# Fitting a nanobody to a DUF3860 domain

A surface that mixes acidic side chains, exposed backbone and hydrophobic patches sets a binder a chemical problem: covering it displaces water, and each buried polar group then needs a new partner. The target here, an archaeal DUF3860 domain-containing protein, presents such a surface across its strands and adjoining loops. All structures and binding outcomes below are computed predictions, and none comes from an experiment.

Target sequence: MRKRWTEERRLQRMHADWIVGYLRTNGPKTTREIIEAMKQNDLPVQAHILSRALRKSPFVTCIDKIIIEGQQQSVWAFDVDDTSENQ

Starting nanobody: QVQLQESGGGLEQAGDSLRLSCAASGLTSRTSRMGWFRQAPGKEREFVAYISWGVGNTYYTNSVKGRFTISRDNAKNTVYLQMNSLKPEDTAVYYCARARSRKLPSAREAYDYWGQGTQVTVSS

Folding the sequences together gives this model.
Amino acid sequence: MRKRWTEERRLQRMHADWIVGYLRTNGPKTTREIIEAMKQNDLPVQAHILSRALRKSPFVTCIDKIIIEGQQQSVWAFDVDDTSENQ
Amino acid sequence: QVQLQESGGGLEQAGDSLRLSCAASGLTSRTSRMGWFRQAPGKEREFVAYISWGVGNTYYTNSVKGRFTISRDNAKNTVYLQMNSLKPEDTAVYYCARARSRKLPSAREAYDYWGQGTQVTVSS
């Protein structure tokens, strides 16, 4: 039982690291675009899990919310909080 | 006190180019996140462009992608908006602003300091 949740946590960290690297390299992307990119790289993920990971990451932030085909989409970008006296 | 002053606005013809400047004073950090907004008569102030100070990431509203470029000169503490291929629908008062954080810089509510604005008018 402990082995299973440890593996799940490891996979979640791998996905988080991949997402950060993807956004850093490719610029801002919608949640849907990130899901598709992860699928194409054999890292399938459900949207609600991805959304939670994006909201919790210290390395990405939501920079916009846009309407595509009548549906609101969040746009995510690599950006860190500046802890170095950014007021 | 943080103060932002836009300049470079004017009357242009469609297809022309114009560069706006935003001089900042009173900033105590080189990692400020800056945005440009615009407000046409009778409309709400809308997002145009954003630049992150630290990593320099940029983001644009769809209607200006490929035509407008935001940039900065750290030595002059100045942010620019290069506006190419101007259209009459670009007519507005343009404002620069400083974001308080990295979150949702496309929203007016993310910004705690604003300039006075500079008028850009584009005629057919």

Residues are numbered sequentially along each chain, without an antibody numbering scheme. Each design mutates the parent, meaning the best design so far, and is compared with it. CDR1, CDR2 and CDR3 are the nanobody's binding loops.

## Binder positions 102 and 59

Problem: Is complex formation predicted to be favoured or disfavoured by R102L?

Solution: Strongly disfavoured. In the parent, CDR3's R102 forms a salt bridge with target D81, hydrogen-bonds to the backbone of P58, V60 and D79, and lies against T61 and V80. Leucine has neither the charge nor the side-chain donors for this, which probably explains why the model cannot place the mutant confidently.

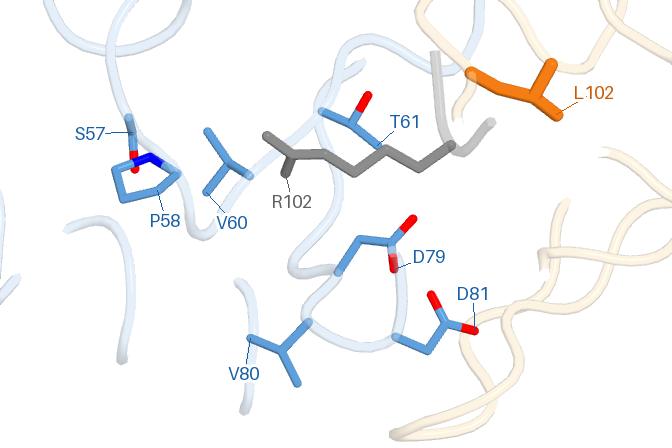
R102L beside target P58, V60, D79 and D81, with the old side chain gray, the new one orange and target residues blue. In every panel, a dashed line is a polar contact in that particular model; the description keeps to bonds found in a majority of the models.

Problem: Is the predicted binding of Y59M stronger or weaker?

Solution: Much weaker. Y59 in CDR2 rests against target P28, I63, D64 and V75 and hydrogen-bonds to D64. Methionine stays hydrophobic but lacks the flat ring and hydroxyl, so both may matter. No reliable complex emerges.

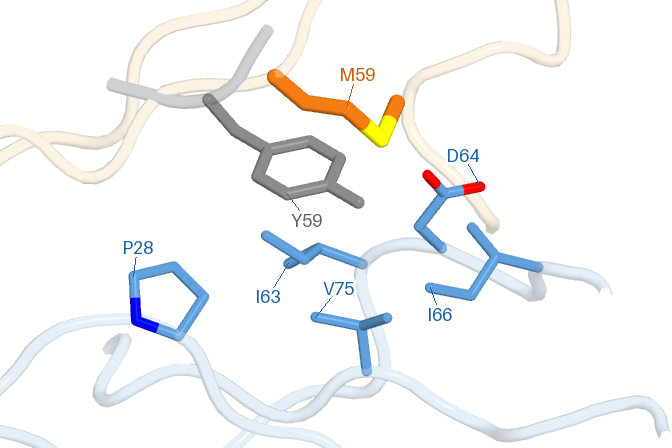
Y59M with target P28, I63, D64 and V75.

Problem: Does Y59D help, hurt or make no difference in the model?

Solution: It hurts badly, leaving the binding geometry uncertain. Aspartate is probably too short and polar to cover the tyrosine's hydrophobic patch, and it would bring negative charge near target D64.

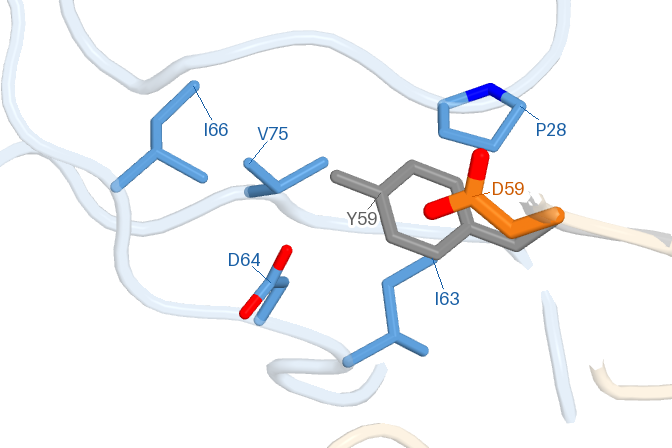
Y59D overlaid on the parent's pose, with target P28, I63, D64 and V75.

## CDR1 and the CDR3 backbone

Problem: Does S32N/L104P raise, lower or preserve predicted binding?

Solution: It lowers it, and the placement is unreliable. S32 in CDR1 has no lasting target contact, whereas L104 in CDR3 makes a backbone hydrogen bond with target C62 and leans on D64. Proline lacks a backbone NH and could disrupt that pairing, although the mutations are not tested separately.

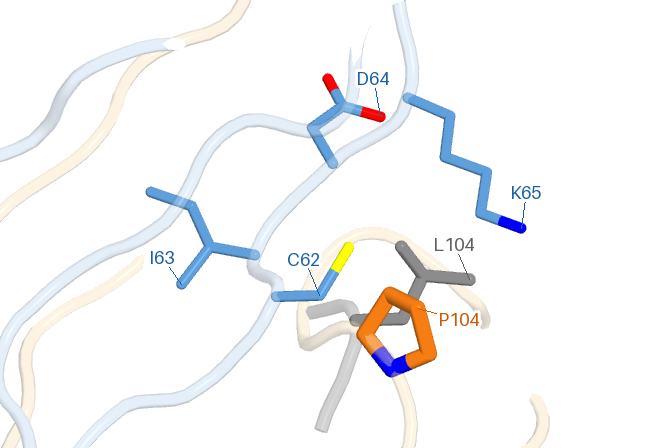
L104P beside target C62, I63, D64 and K65.

Problem: How is T31N expected to compare with the parent?

Solution: It probably outperforms the parent and takes its place. T31 in CDR1 only grazes target D82, while N31 hydrogen-bonds to it. The longer reach of asparagine's amide may explain the gain, which comes even though binder R33 loses its hydrogen bond to the target V80 backbone.

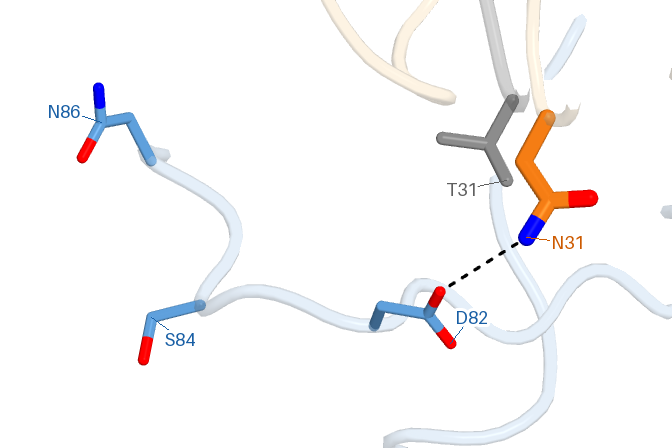
T31N near target D82, S84 and N86.

## Around target P28 and I63

Problem: Does the model favour or disfavour complex formation with Y50T/Y59W?

Solution: It heavily disfavours it and finds no dependable arrangement. In CDR2, Y50 starts out hydrogen-bonded to target D79, which threonine may be too short to reach. Tryptophan at 59 stays aromatic but is bulkier and lacks the hydroxyl for target D64. Either mutation could be responsible.

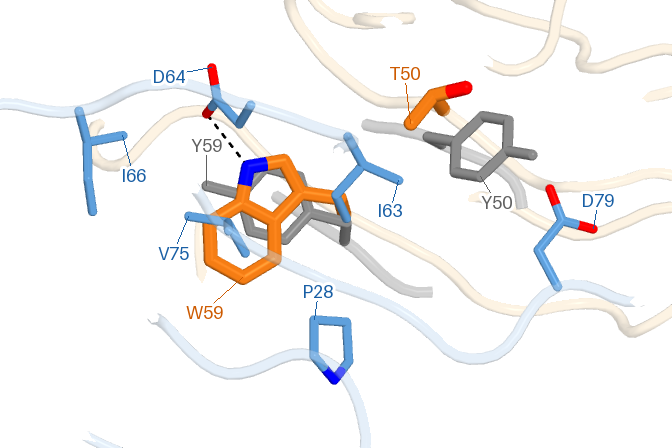
Y50T/Y59W with target P28, I63, D64, V75 and D79.

Problem: Should P105M be expected to bind more strongly or more weakly?

Solution: More weakly. P105 in CDR3 sits against target I63, and its ring restricts the loop backbone. Methionine may loosen that shape despite being hydrophobic, but the mutant's position is too uncertain to confirm this.

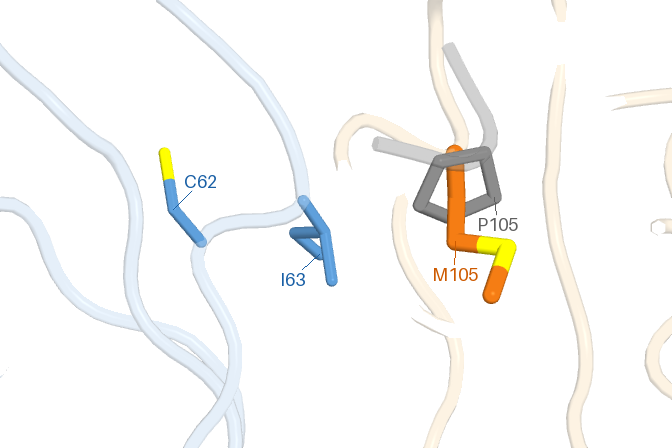
P105M next to target C62 and I63.

Problem: Is N57V/A107L predicted to be helpful, harmful or neutral?

Solution: Very helpful, and this design becomes the parent. In CDR2, N57 hydrogen-bonds to the target F78 backbone, whereas V57 nestles against target P28, a good nonpolar partner for valine. Position 107 in CDR3 makes no stable target contact as either alanine or leucine. The new packing is a plausible cause, but an indirect contribution from L107 cannot be excluded.

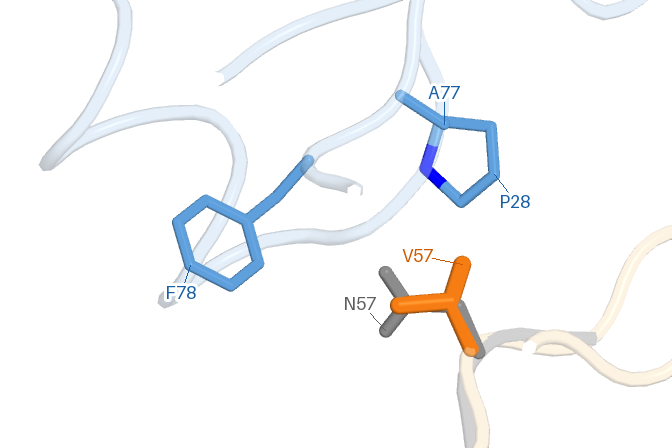
N57V with target P28, A77 and F78.

## CDR3 along the target strand

Problem: What does K103Q/P105A do to predicted binding?

Solution: It lowers it sharply. Binder position 103 only brushes target T61 and C62 before and after. A105 trades proline's packing against target I63 for a backbone hydrogen bond to it, and binder L104 shifts from target D64 to K65. The new bond evidently does not compensate; lost rigidity, lost positive charge or both may be the cost.

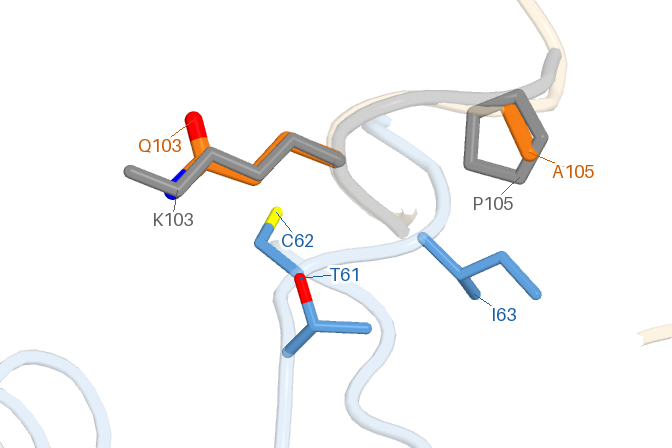
K103Q/P105A alongside target T61, C62 and I63.

Problem: How does L104I measure up to the parent in the prediction?

Solution: It probably falls far short. L104 lies against target C62 and D64 and pairs with the C62 backbone. I104 loses that bond and contacts I63, D64 and K65 instead. Binder R102 also gives up its contact with target T61 and its hydrogen bonds to the P58 and D79 backbone. Isoleucine branches closer to the main chain, which may push the loop out of alignment.

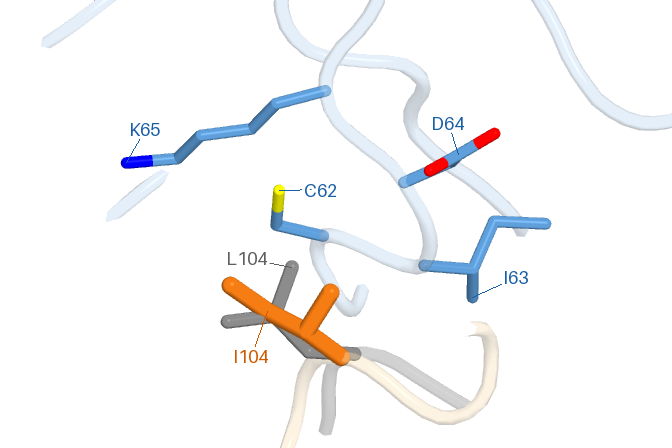
L104I against target C62, I63, D64 and K65.

## CDR2 and the acidic loop

Problem: Is the complex computed to be favoured or disfavoured by G54R?

Solution: Favoured, and R54 is carried forward in the new parent. Neither glycine nor arginine holds a steady target contact here. Elsewhere, binder R33 gains a salt bridge with target D82, binder S52 a hydrogen bond to target D79, and binder V55 packing against target F78, while binder W53 leaves D82. The benefit may be indirect, through CDR2 shape or attraction to the acidic surface.

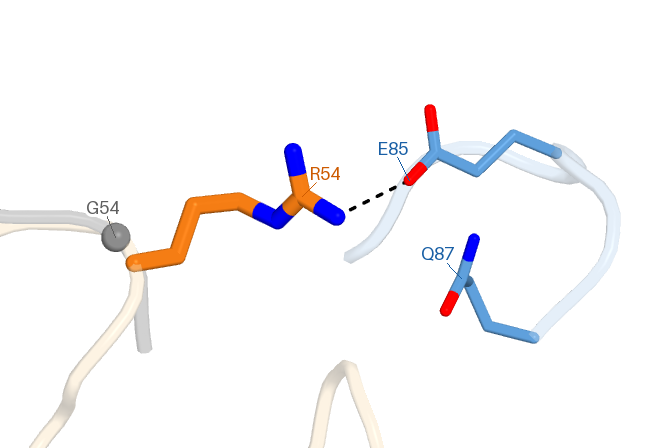
G54R with target E85 and Q87.

Problem: Stronger or weaker: which describes the modelled binding of Y50N?

Solution: Weaker, by a wide margin. In this parent Y50 only skims target D79, and N50 has no persistent contact. Yet binder R33 loses its bonds to target D82 and the V80 backbone, and binder S52 its bond to D79, although binder R54 now touches D82. The tyrosine ring may therefore hold its neighbours in position.

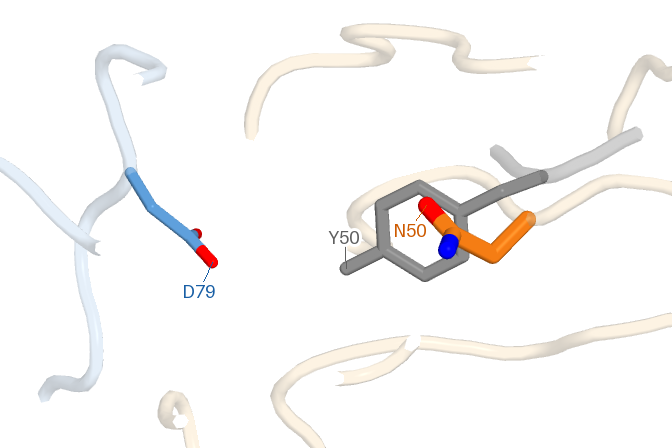
Y50N near target D79.

## Polar contacts at target D64 and D79

Problem: Is S106W expected to help, hurt or be neutral?

Solution: It is expected to hurt considerably, and no trustworthy complex results. S106 in CDR3 hydrogen-bonds to the target I63 backbone and to D64, fitting closely against the latter. Tryptophan removes the hydroxyl and is probably too large for the space.

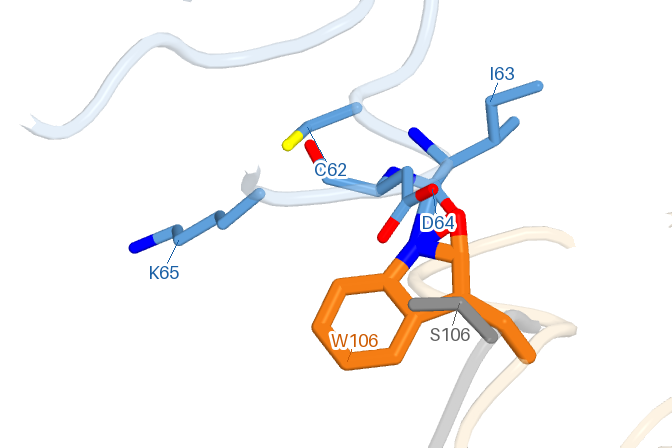
S106W beside target C62, I63, D64 and K65.

Problem: Does Y50R/R102S raise, lower or preserve computed binding?

Solution: It lowers it greatly, with no settled binding mode. Serine is unlikely to span R102's contacts, which in this parent include a hydrogen bond to target T61. An arginine at 50, near target D79, does not rescue the design and may itself do harm by replacing the ring.

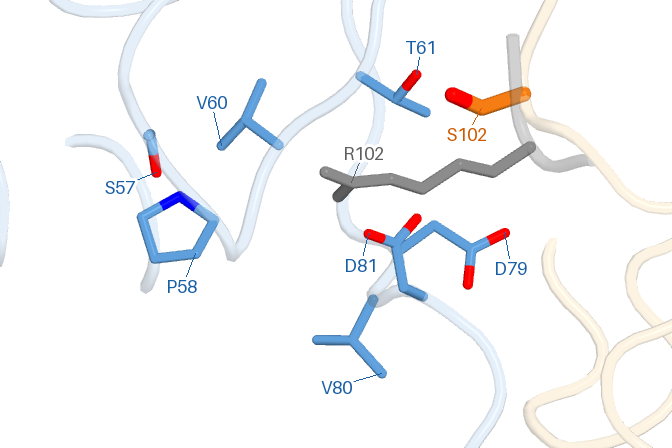
R102S overlaid on the parent's pose, with target P58, V60, T61, D79 and D81.

Problem: How is R102L predicted to fare against the current parent?

Solution: It probably does far worse, and its docking is uncertain. R102 still bonds to the target backbone and to D81, as leucine's side chain cannot. The gains in CDR1 and CDR2 apparently do not make this arginine dispensable.

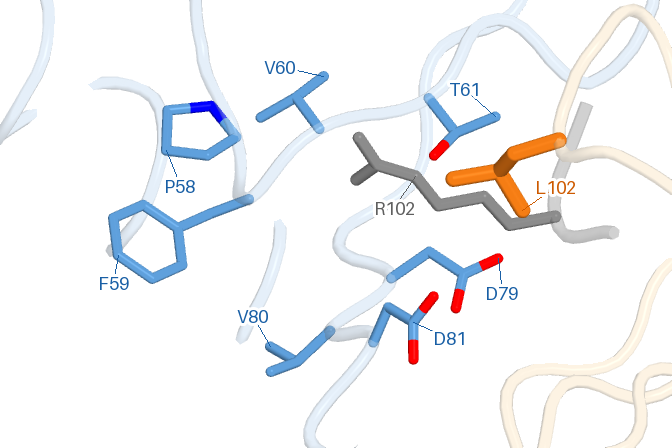
R102L with target P58, V60, T61, D79 and D81.

Problem: Do the predictions favour or disfavour a complex with S52L/Y59S?

Solution: They strongly disfavour it, and the nanobody cannot be positioned reliably. Leucine at 52 removes the hydroxyl that bonds to target D79. Serine at 59 has a hydroxyl but no ring to cover target P28, I63 and V75. Both losses could contribute.

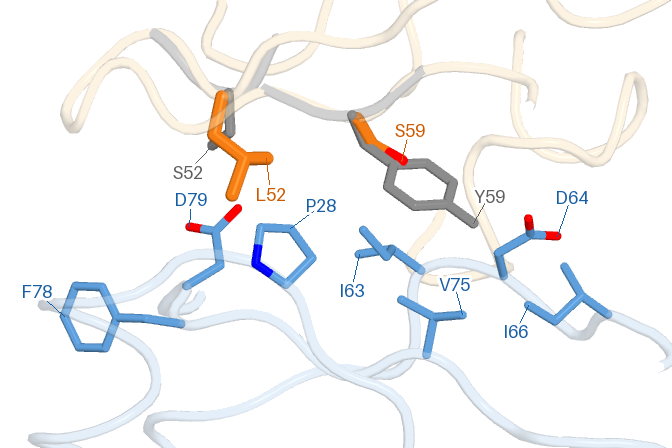
S52L/Y59S overlaid on the parent's pose, with target P28, I63, D64, V75 and D79.

Problem: Is the expected binding of S52K/R102Y stronger or weaker?

Solution: Far weaker, without a credible bound structure. Lysine could in principle pair with target D79 but may not fit where serine does. Tyrosine at 102 cannot form arginine's salt bridge with target D81. Their separate effects are unresolved.

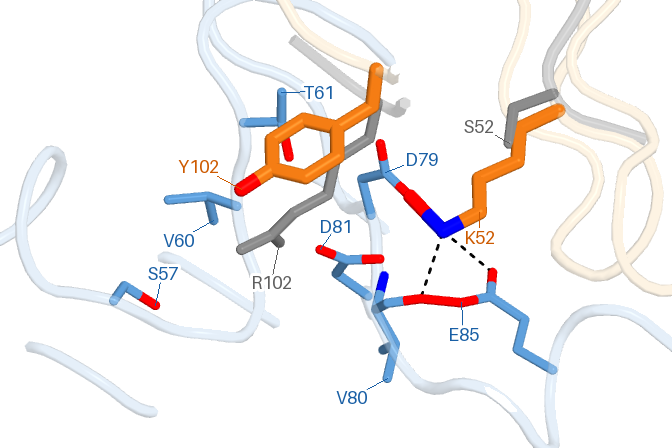
S52K/R102Y with target V60, T61, D79, V80 and D81.

## What the target asks of a binder

The best design overall is T31N/G54R/N57V/A107L. It is predicted to bind far better than the starting nanobody, with a confidently modelled interface.

Final sequence: QVQLQESGGGLEQAGDSLRLSCAASGLTSRNSRMGWFRQAPGKEREFVAYISWRVGVTYYTNSVKGRFTISRDNAKNTVYLQMNSLKPEDTAVYYCARARSRKLPSLREAYDYWGQGTQVTVSS

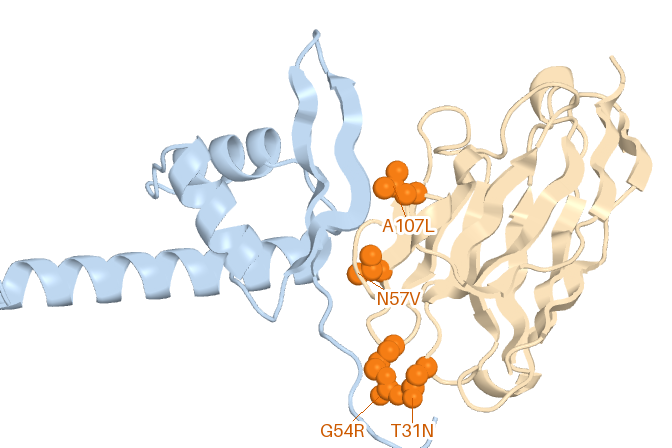
The final complex, with the target pale blue, the binder pale orange and the side chains that differ from the start as orange spheres.

At the target's acidic loop, the predictions favour positive charge and well-placed donors. Binder R102 engages target D81 and the nearby backbone, binder R33 pairs with target D79 and D82, and binder S52 bonds to D79. N31 and R54 each improve predicted binding, though neither is among the main contacts of the final model.

At the hydrophobic patch, they favour binder Y59, whose ring covers target P28, I63 and V75 while its hydroxyl can reach D64. A small nonpolar V57 against target P28 is also supported, though tested only together with L107, and binder V55 covers target F78. Along the target strand from C62 to D64, they favour the binder's L104, P105 and S106, which combine backbone pairing, a constrained turn and a small hydroxyl side chain.

The predictions argue against replacing binder R102 or Y59, introducing isoleucine or proline at 104, removing the proline at 105, or adding bulk at 106. Binder Y50 is also best kept, since even a residue with little direct contact may support the ones that carry the interface.